# Fitting a nanobody to an acidic turn and a hydrophobic patch

How does a binder hold a surface that is partly charged and partly oily? Carboxylates need partners that repay the loss of surrounding water, while nonpolar side chains need a close fit. A DUF736 family protein from Sphingomonas presents both problems at one site, and the binder here is a nanobody. All structures and outcomes below come from computation, and none from experiment.

Target sequence: MTTIGTFTQTDEDEFVGELQCFTFHRENLRIVSATDRTSDKSPTHLMMYGDSEVAQGWLNHTQDDRPYIGFRIDDPGFVAPIYPGLYARGDGHSFDLNWTRPKKRRED

Starting nanobody: DVQLVESGGGLVQPGGSLRLSCAASESIAGIRFLAWYRQGPGEQRELVAVINDLSGPHYADSVKGRFTISRDNAKNMVYLLMSNLRPEDTAVYYCNRRRNDPWGQGTQVTVSS

Structure prediction before any mutation:
């Protein structure tokens, strides 16, 4: 598990923060509540860089009923989309965006 | 818009207690972030306490251990229980969910002799 971003929730509909890992750094990101959802499968949240939507997120819960927002982030520079999760850090206001490399079977 | 109306302020001695109330005009059951803020004379509005479905409650360091935020969804109420009050807690207190929503008139808390 790698923390690739940090965010602070500023109100019901907004988090502000950044993505940062070894190969990239992007400041001034916003996570906002999605509007005009048409189904339960629609994203509940969007990650914005300026006016550009850069990721979609879905509010969900772990097996022990802990809430998180699961994101799908894709970019032409990525080999494949990544699926990090946004989790409360435990200090009551900060959130970590955590990513884990999916396991792949080598026989396949 | 949900309208939020603050009440319960007053004059109290140091060490005293108050419970502030925030009455909502409609259901708050679906609201995931509800917060109390305060603004002292000549100061900026500051976050005091928040109920947050994602992270649990959060408190400013200056009030931690003395204030408790809670909600009653059946009554459409948010509360701030303030104990061991200090003169520095003197302020107008506001509740809100979104920074860009209209702010109410607030409720004055004065901790003084």

Residues are numbered sequentially along each chain, not by an antibody scheme. The target's site comprises an acidic turn from Asp11 to Glu14, a hydrophobic patch around Pro67 and Phe95, and a loop from Gly90 to His93. Each trial makes substitutions in the running best nanobody and is compared with it.

## The binder's loops around the turn and the patch

In CDR2, the binder's Asn52 hydrogen-bonds to the target's Gln9. Can Asn52Asp, similar in shape but charged, do the same job? Predicted binding is greatly reduced, and no reliable complex emerges. A carboxylate may be unwelcome against so acidic a site.

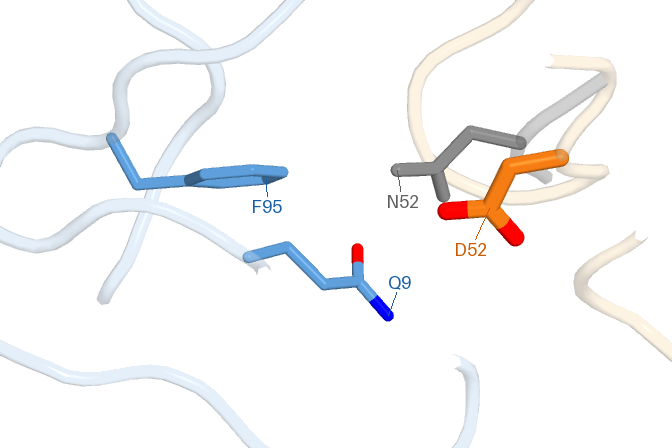
Asn52Asp is laid onto the earlier design's pose near Gln9 and Phe95, with the old side chain gray, the new one orange and target residues blue. Throughout, dashed lines are the polar contacts of just the one model drawn; the description keeps to bonds found in a majority of the models.

The binder's Arg32 hydrogen-bonds through its backbone to the target's Glu12. Arg99 does likewise with Asp11 and also forms a salt bridge with Glu14. What comes of Arg32Lys/Arg99Pro? Predicted binding falls steeply, leaving the placement uncertain. Proline has neither a charge nor a backbone NH, which makes it a suspect, though lysine may share the blame.

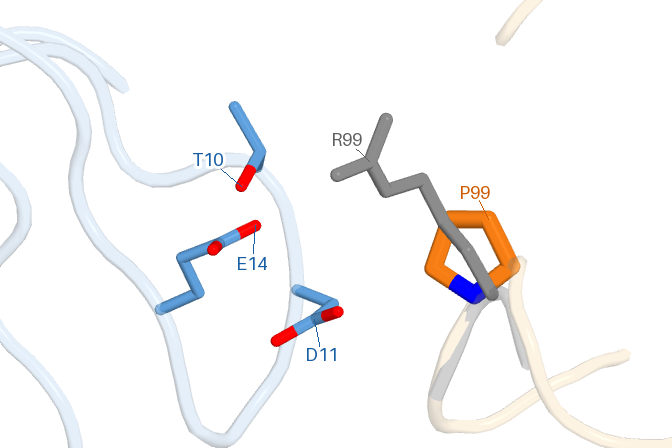
Arg99Pro is shown with the target's Thr10, Asp11 and Glu14.

How does Gly30Ser/Leu54Met fare, given that Gly30 only grazes the target's Glu12 while Leu54 rests on Phe15, Pro67 and Phe95? Predicted binding is improved, and both substitutions join the running best. Ser30 remains peripheral, while Met54 lies against the target's Pro67, Tyr68, Ile69 and Phe95. Its long, flexible chain plausibly fits the patch better, although neither change is tested alone.

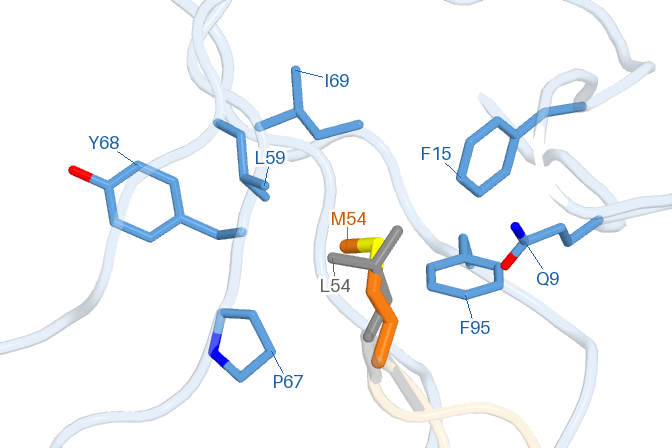
Leu54Met is shown among target residues including Phe15, Pro67, Tyr68, Ile69 and Phe95.

In CDR1, Ile31 brushes the target's Glu12, and Arg32 makes its backbone hydrogen bond there. Are the smaller side chains of Ile31Ala/Arg32Val enough? Predicted binding is sharply reduced, with no dependable pose. The pair may alter the loop's shape, and it removes a positive charge beside the acidic turn.

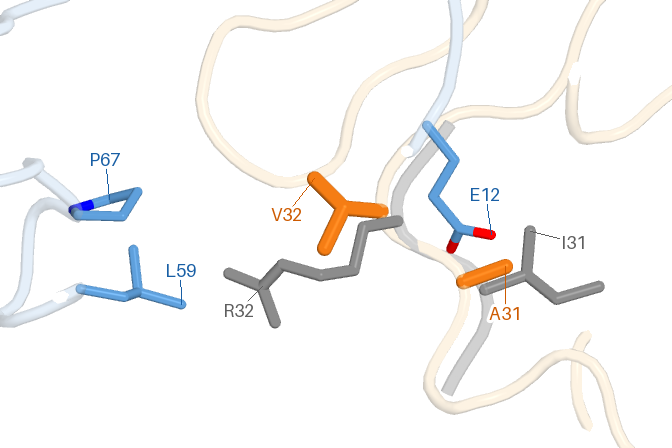
Ile31Ala/Arg32Val is laid onto the earlier pose, with the target's Glu12, Leu59 and Pro67.

The binder's Phe33 covers the target from Gln9 to Glu12, and Gly56 skims Gly92. What does Phe33Val/Gly56Asp do? The model cannot place this variant with confidence, and predicted binding is much reduced. Losing the broad ring or adding an acid could each be responsible.

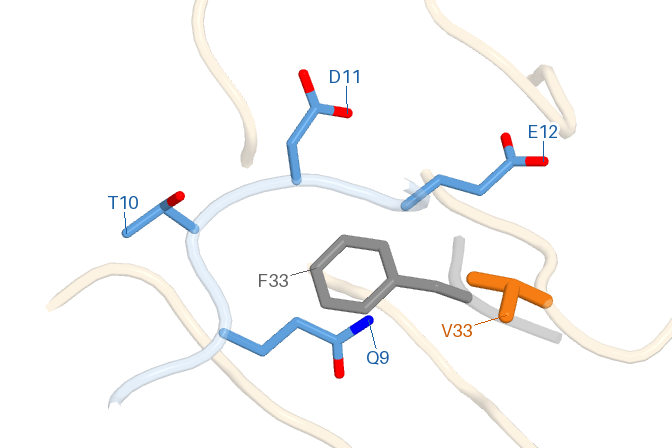
Phe33Val is shown with the target's Gln9, Thr10, Asp11 and Glu12.

What if Phe33Trp puts a larger ring over those same target residues? Predicted binding is improved, so tryptophan is carried forward. It touches the same stretch, Gln9 to Glu12, and its wider face may cover the turn more fully.

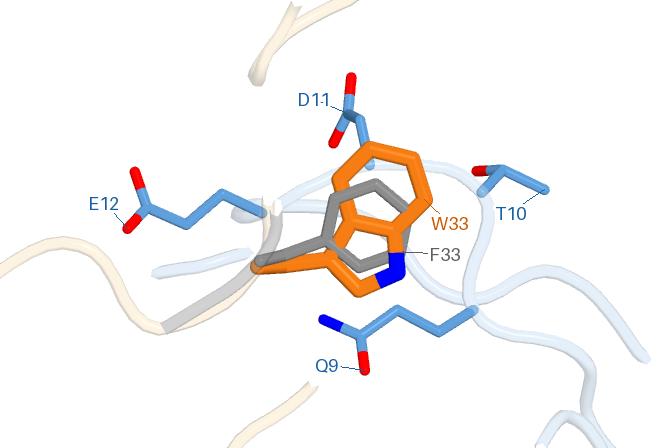
Phe33Trp is shown beside target residues Gln9 through Glu12.

## CDR3 and the acidic turn

The binder's Arg97 meets the target's Glu12 through both a backbone-to-backbone hydrogen bond and a salt bridge, while Arg98 pairs with Glu12 and Asp13. Can Arg97Gln/Arg98Gly stand in? Predicted binding drops heavily, and no trustworthy pose remains. Neither replacement can form a salt bridge, and glycine may also loosen the loop.

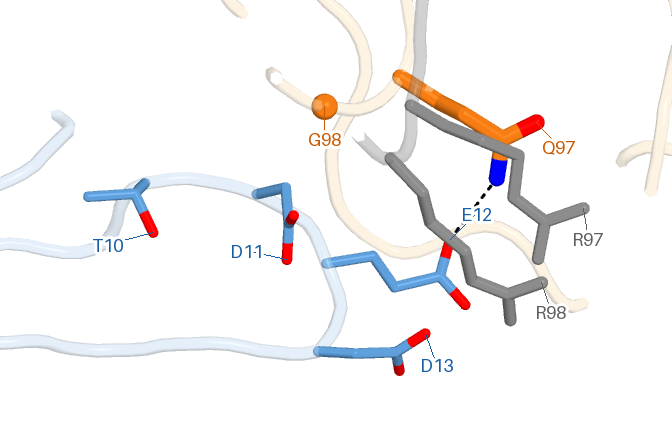
Arg97Gln/Arg98Gly is shown with target residues Thr10 through Asp13.

Met54 spans the target's hydrophobic patch, and Arg99 holds Asp11 and Glu14. How does the design respond to Met54Ser/Arg99Gln? Predicted binding is reduced. Ser54 scarcely reaches the target's Pro67, Ala88 and Phe95. Gln99 keeps the backbone bond to Asp11 and adds one to Thr10's backbone, but loses the Glu14 salt bridge. The binder's Asn52 and Ser55 also shift toward the target's Gly90 to Gly92 stretch. The new contacts apparently cannot repay the lost packing and charge.

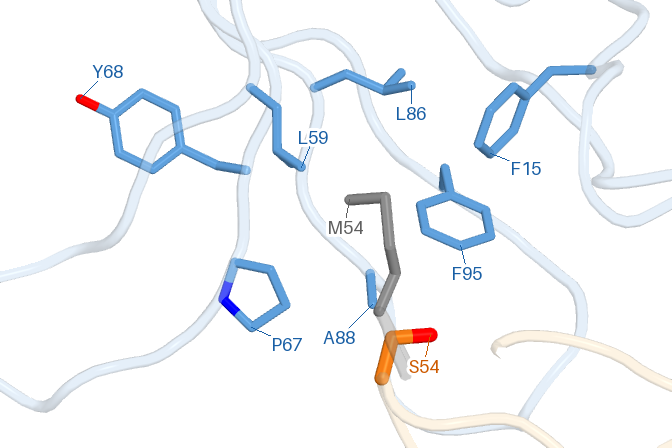
Met54Ser is shown among target residues including Pro67, Ala88 and Phe95.

Together, Arg98 and Arg99 form salt bridges with the target's Glu12, Asp13 and Glu14. Will the neutral, polar pair Arg98Asn/Arg99Thr serve? The result is a large reduction in predicted binding. Asn98 manages a hydrogen bond to Asp13, and Thr99 hardly meets Asp11. Short, uncharged side chains seem poor partners for this cluster of acids.

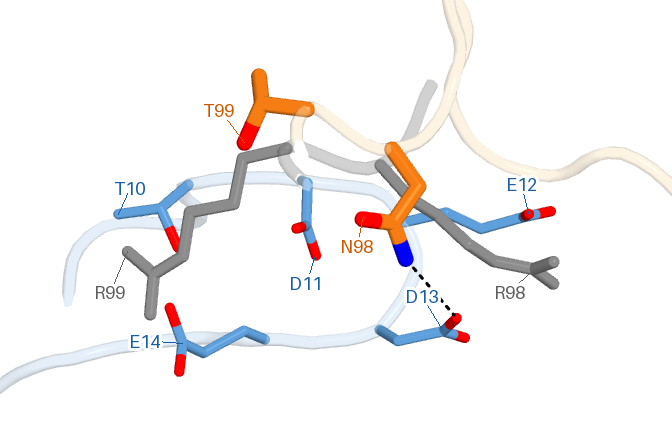
Arg98Asn/Arg99Thr is shown with target residues Thr10 through Glu14.

## CDR1, CDR2 and their target neighbors

The binder's Ala29 has no lasting contact with the target. Does Ala29Ser matter? Predicted binding is essentially unchanged, and the substitution is not kept. Serine finds no steady partner either.

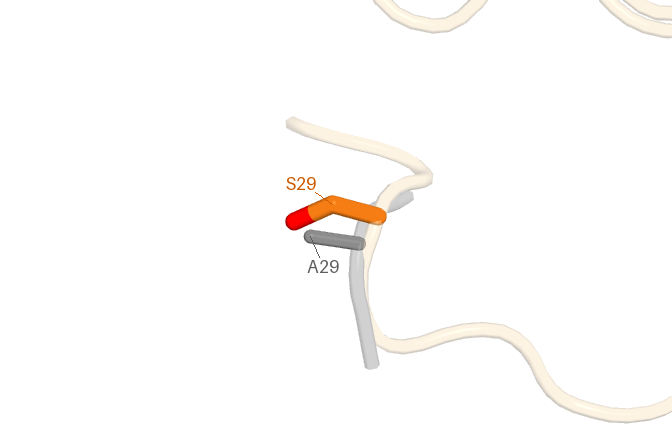
Ala29Ser is shown, with no target residue close enough to draw.

What happens with Ala29Ser/Asn52Gln, which repeats that change and lengthens the amide that bonds to the target's Gln9? Predicted binding is improved, and both enter the running best. Gln52 hydrogen-bonds to the backbone of the target's Gly92 instead. Elsewhere, the binder's Arg32 gains a salt bridge and a hydrogen bond with Glu12, and Met54 reaches Leu59. Since Ala29Ser alone made little difference, glutamine is the likely cause, its extra reach perhaps letting the whole binder settle.

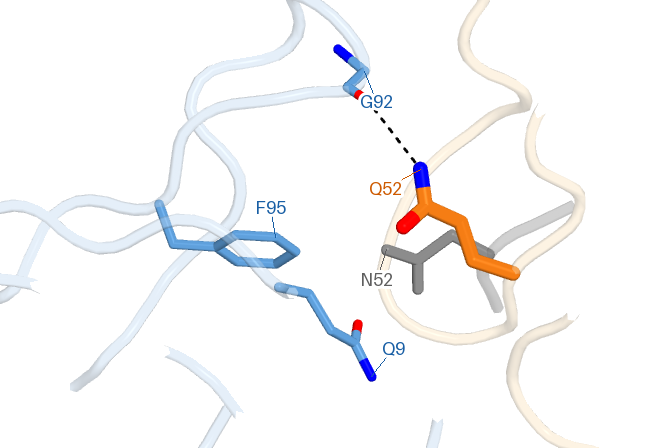
Asn52Gln is shown with the target's Gln9, Gly92 and Phe95.

Ile31 still makes only glancing contact with the target's Glu12. What does the aromatic ring of Ile31Tyr bring? Predicted binding is reduced. Tyrosine gets no better hold on Glu12, while the binder's Arg32 loses its backbone bond to that residue and Met54 leaves Leu59. Position 31 may therefore matter through how it supports the loop.

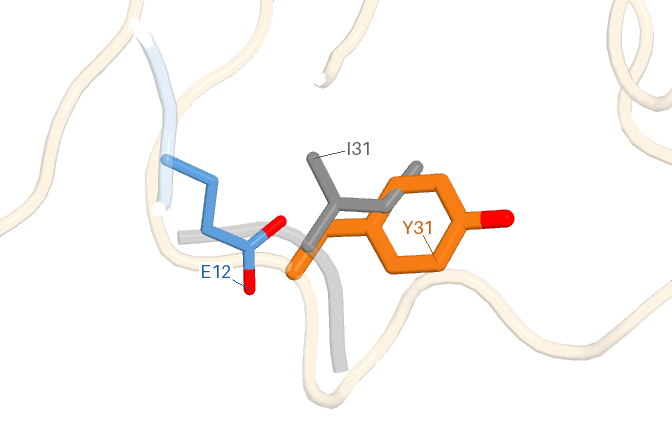
Ile31Tyr is shown with the target's Glu12.

The binder's Ser55 sits against the target's Phe95, and His58 against Gly92 and His93. How do the more hydrophobic side chains of Ser55Tyr/His58Leu do here? Predicted binding is strongly reduced. Tyr55 contacts the target's Ala88, Gly92 and Phe95, and Leu58 contacts Asp91 and His93. However, the binder's Arg32 loses its salt bridge to Glu12, Gln52 its bond to Gly92, and Met54 its contact with Leu59. Local packing seems to come at the price of displacing the binder.

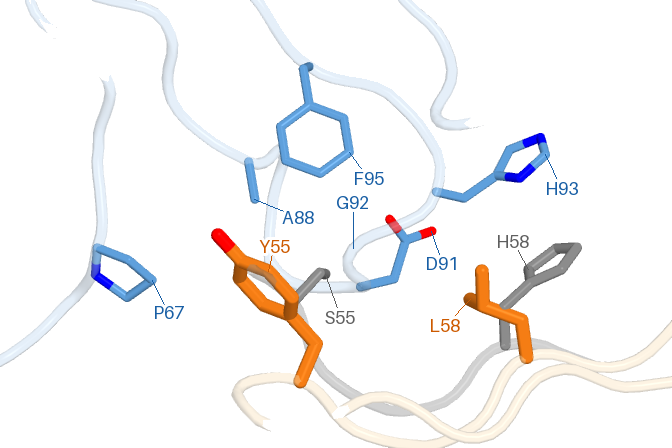
Ser55Tyr/His58Leu is shown with target residues including Ala88, Asp91, Gly92, His93 and Phe95.

With Trp33 covering the target's Gln9 to Glu12 and Gly56 just brushing Gly92, what follows from Trp33Phe/Gly56Leu? Predicted binding stays about level, and the running best stands. Phe33 covers the same residues, and Leu56 lightly touches the target's Gly90 and Gly92. Leucine might offset the smaller ring, or tryptophan might matter less in this background; the contacts do not say which.

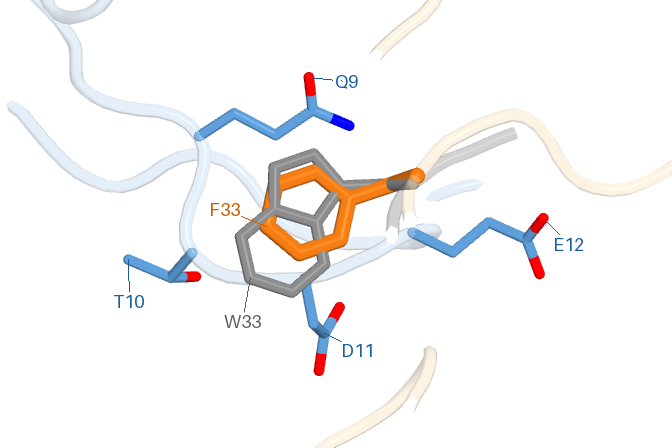
Trp33Phe is shown beside target residues Gln9 through Glu12.

## The binder's arginines and the target's loops

Arg97 grips the target's Glu12, and Arg98 both Glu12 and Asp13. Is the single positive charge left by Arg97Thr/Arg98Lys sufficient? Predicted binding is greatly reduced, and the complex is no longer well defined. The turn may need both charges, or the broad hydrogen-bonding tip that arginine offers.

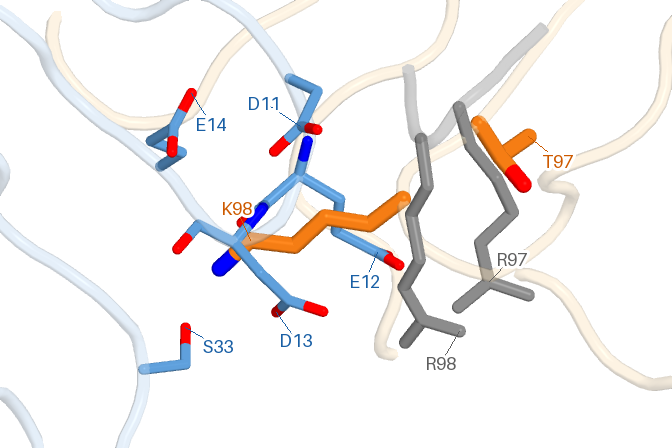
Arg97Thr/Arg98Lys is laid onto the earlier pose, with target residues Asp11 through Glu14 and Ser33.

Arg32 now forms hydrogen bonds with the target's Glu12 and salt bridges with Glu12 and Asp13, while Arg99 holds Asp11 and Glu14. What is the effect of Arg32Glu/Arg99Asn? Predicted binding suffers a large reduction, with no convincing pose. Two positive charges vanish, and the new glutamate would probably be repelled by the turn.

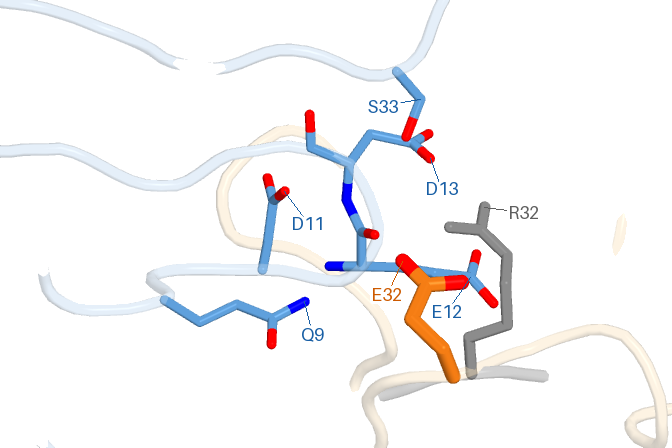
Arg32Glu is laid onto the earlier pose, near target residues including Asp11, Glu12 and Asp13.

Could Arg97Ile/Arg98Ile replace the arginines' salt bridges to the target's Glu12 and Asp13 with nonpolar packing? Predicted binding is far weaker, and the model finds no secure placement. Isoleucine presumably gives these carboxylates nothing in exchange for their water.

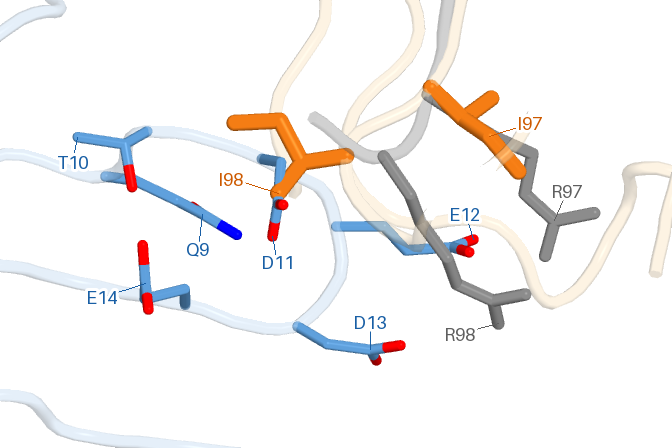
Arg97Ile/Arg98Ile is laid onto the earlier pose, with target residues Gln9 through Glu14.

Gly56 lies at the fringe of the target's Gly92, and Arg99 has its backbone bond to Asp11 and salt bridge to Glu14. How does Gly56Asn/Arg99Lys compare? Predicted binding is improved, and both substitutions are kept. Asn56 hydrogen-bonds to the backbone of the target's Gly90. Lys99 retains arginine's interactions and adds a salt bridge to Asp11 and a hydrogen bond to Thr10. Either substitution could account for the gain.

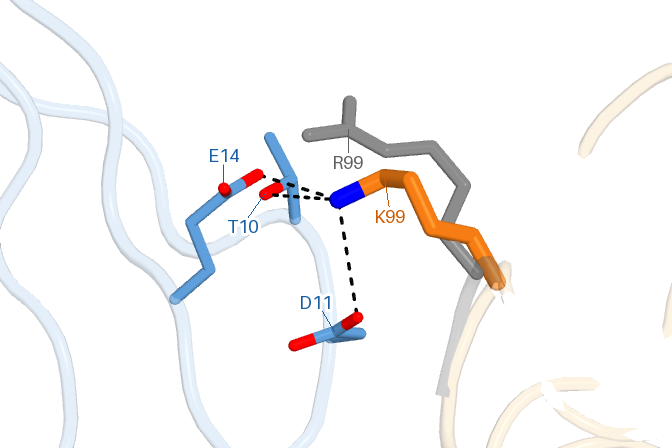
Arg99Lys is shown with the target's Thr10, Asp11 and Glu14.

## What this target wants

The best design carries Ala29Ser/Gly30Ser/Phe33Trp/Asn52Gln/Leu54Met/Gly56Asn/Arg99Lys. Its predicted binding is greatly improved over the start, and its interface is modelled with confidence.

Final nanobody: DVQLVESGGGLVQPGGSLRLSCAASESISSIRWLAWYRQGPGEQRELVAVIQDMSNPHYADSVKGRFTISRDNAKNMVYLLMSNLRPEDTAVYYCNRRKNDPWGQGTQVTVSS

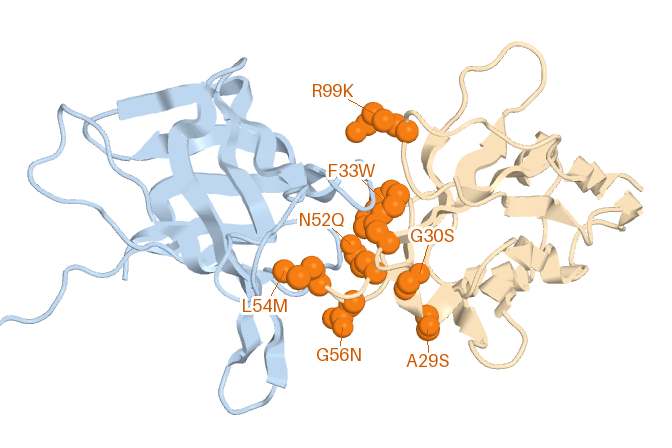
The final complex is shown with the target pale blue, the binder pale orange and side chains that differ from the start as orange spheres.

The predictions favor positive charge around the target's Asp11 to Glu14: arginine at binder positions 32, 97 and 98, and lysine or arginine at 99. These positions are only ever changed in pairs of substitutions, so their individual shares are uncertain. Binder position 33 suits a broad aromatic ring over the turn, and position 54 a hydrophobic chain such as methionine across the patch. Neutral amides at 52 and 56 reach the backbone of the target's Gly92 and Gly90.

The predictions argue against an acid at binder position 52, tyrosine at 31, and the tyrosine and leucine pair at 55 and 58. Most consistently, they disfavor designs that give up any of the positive charges facing the acidic turn.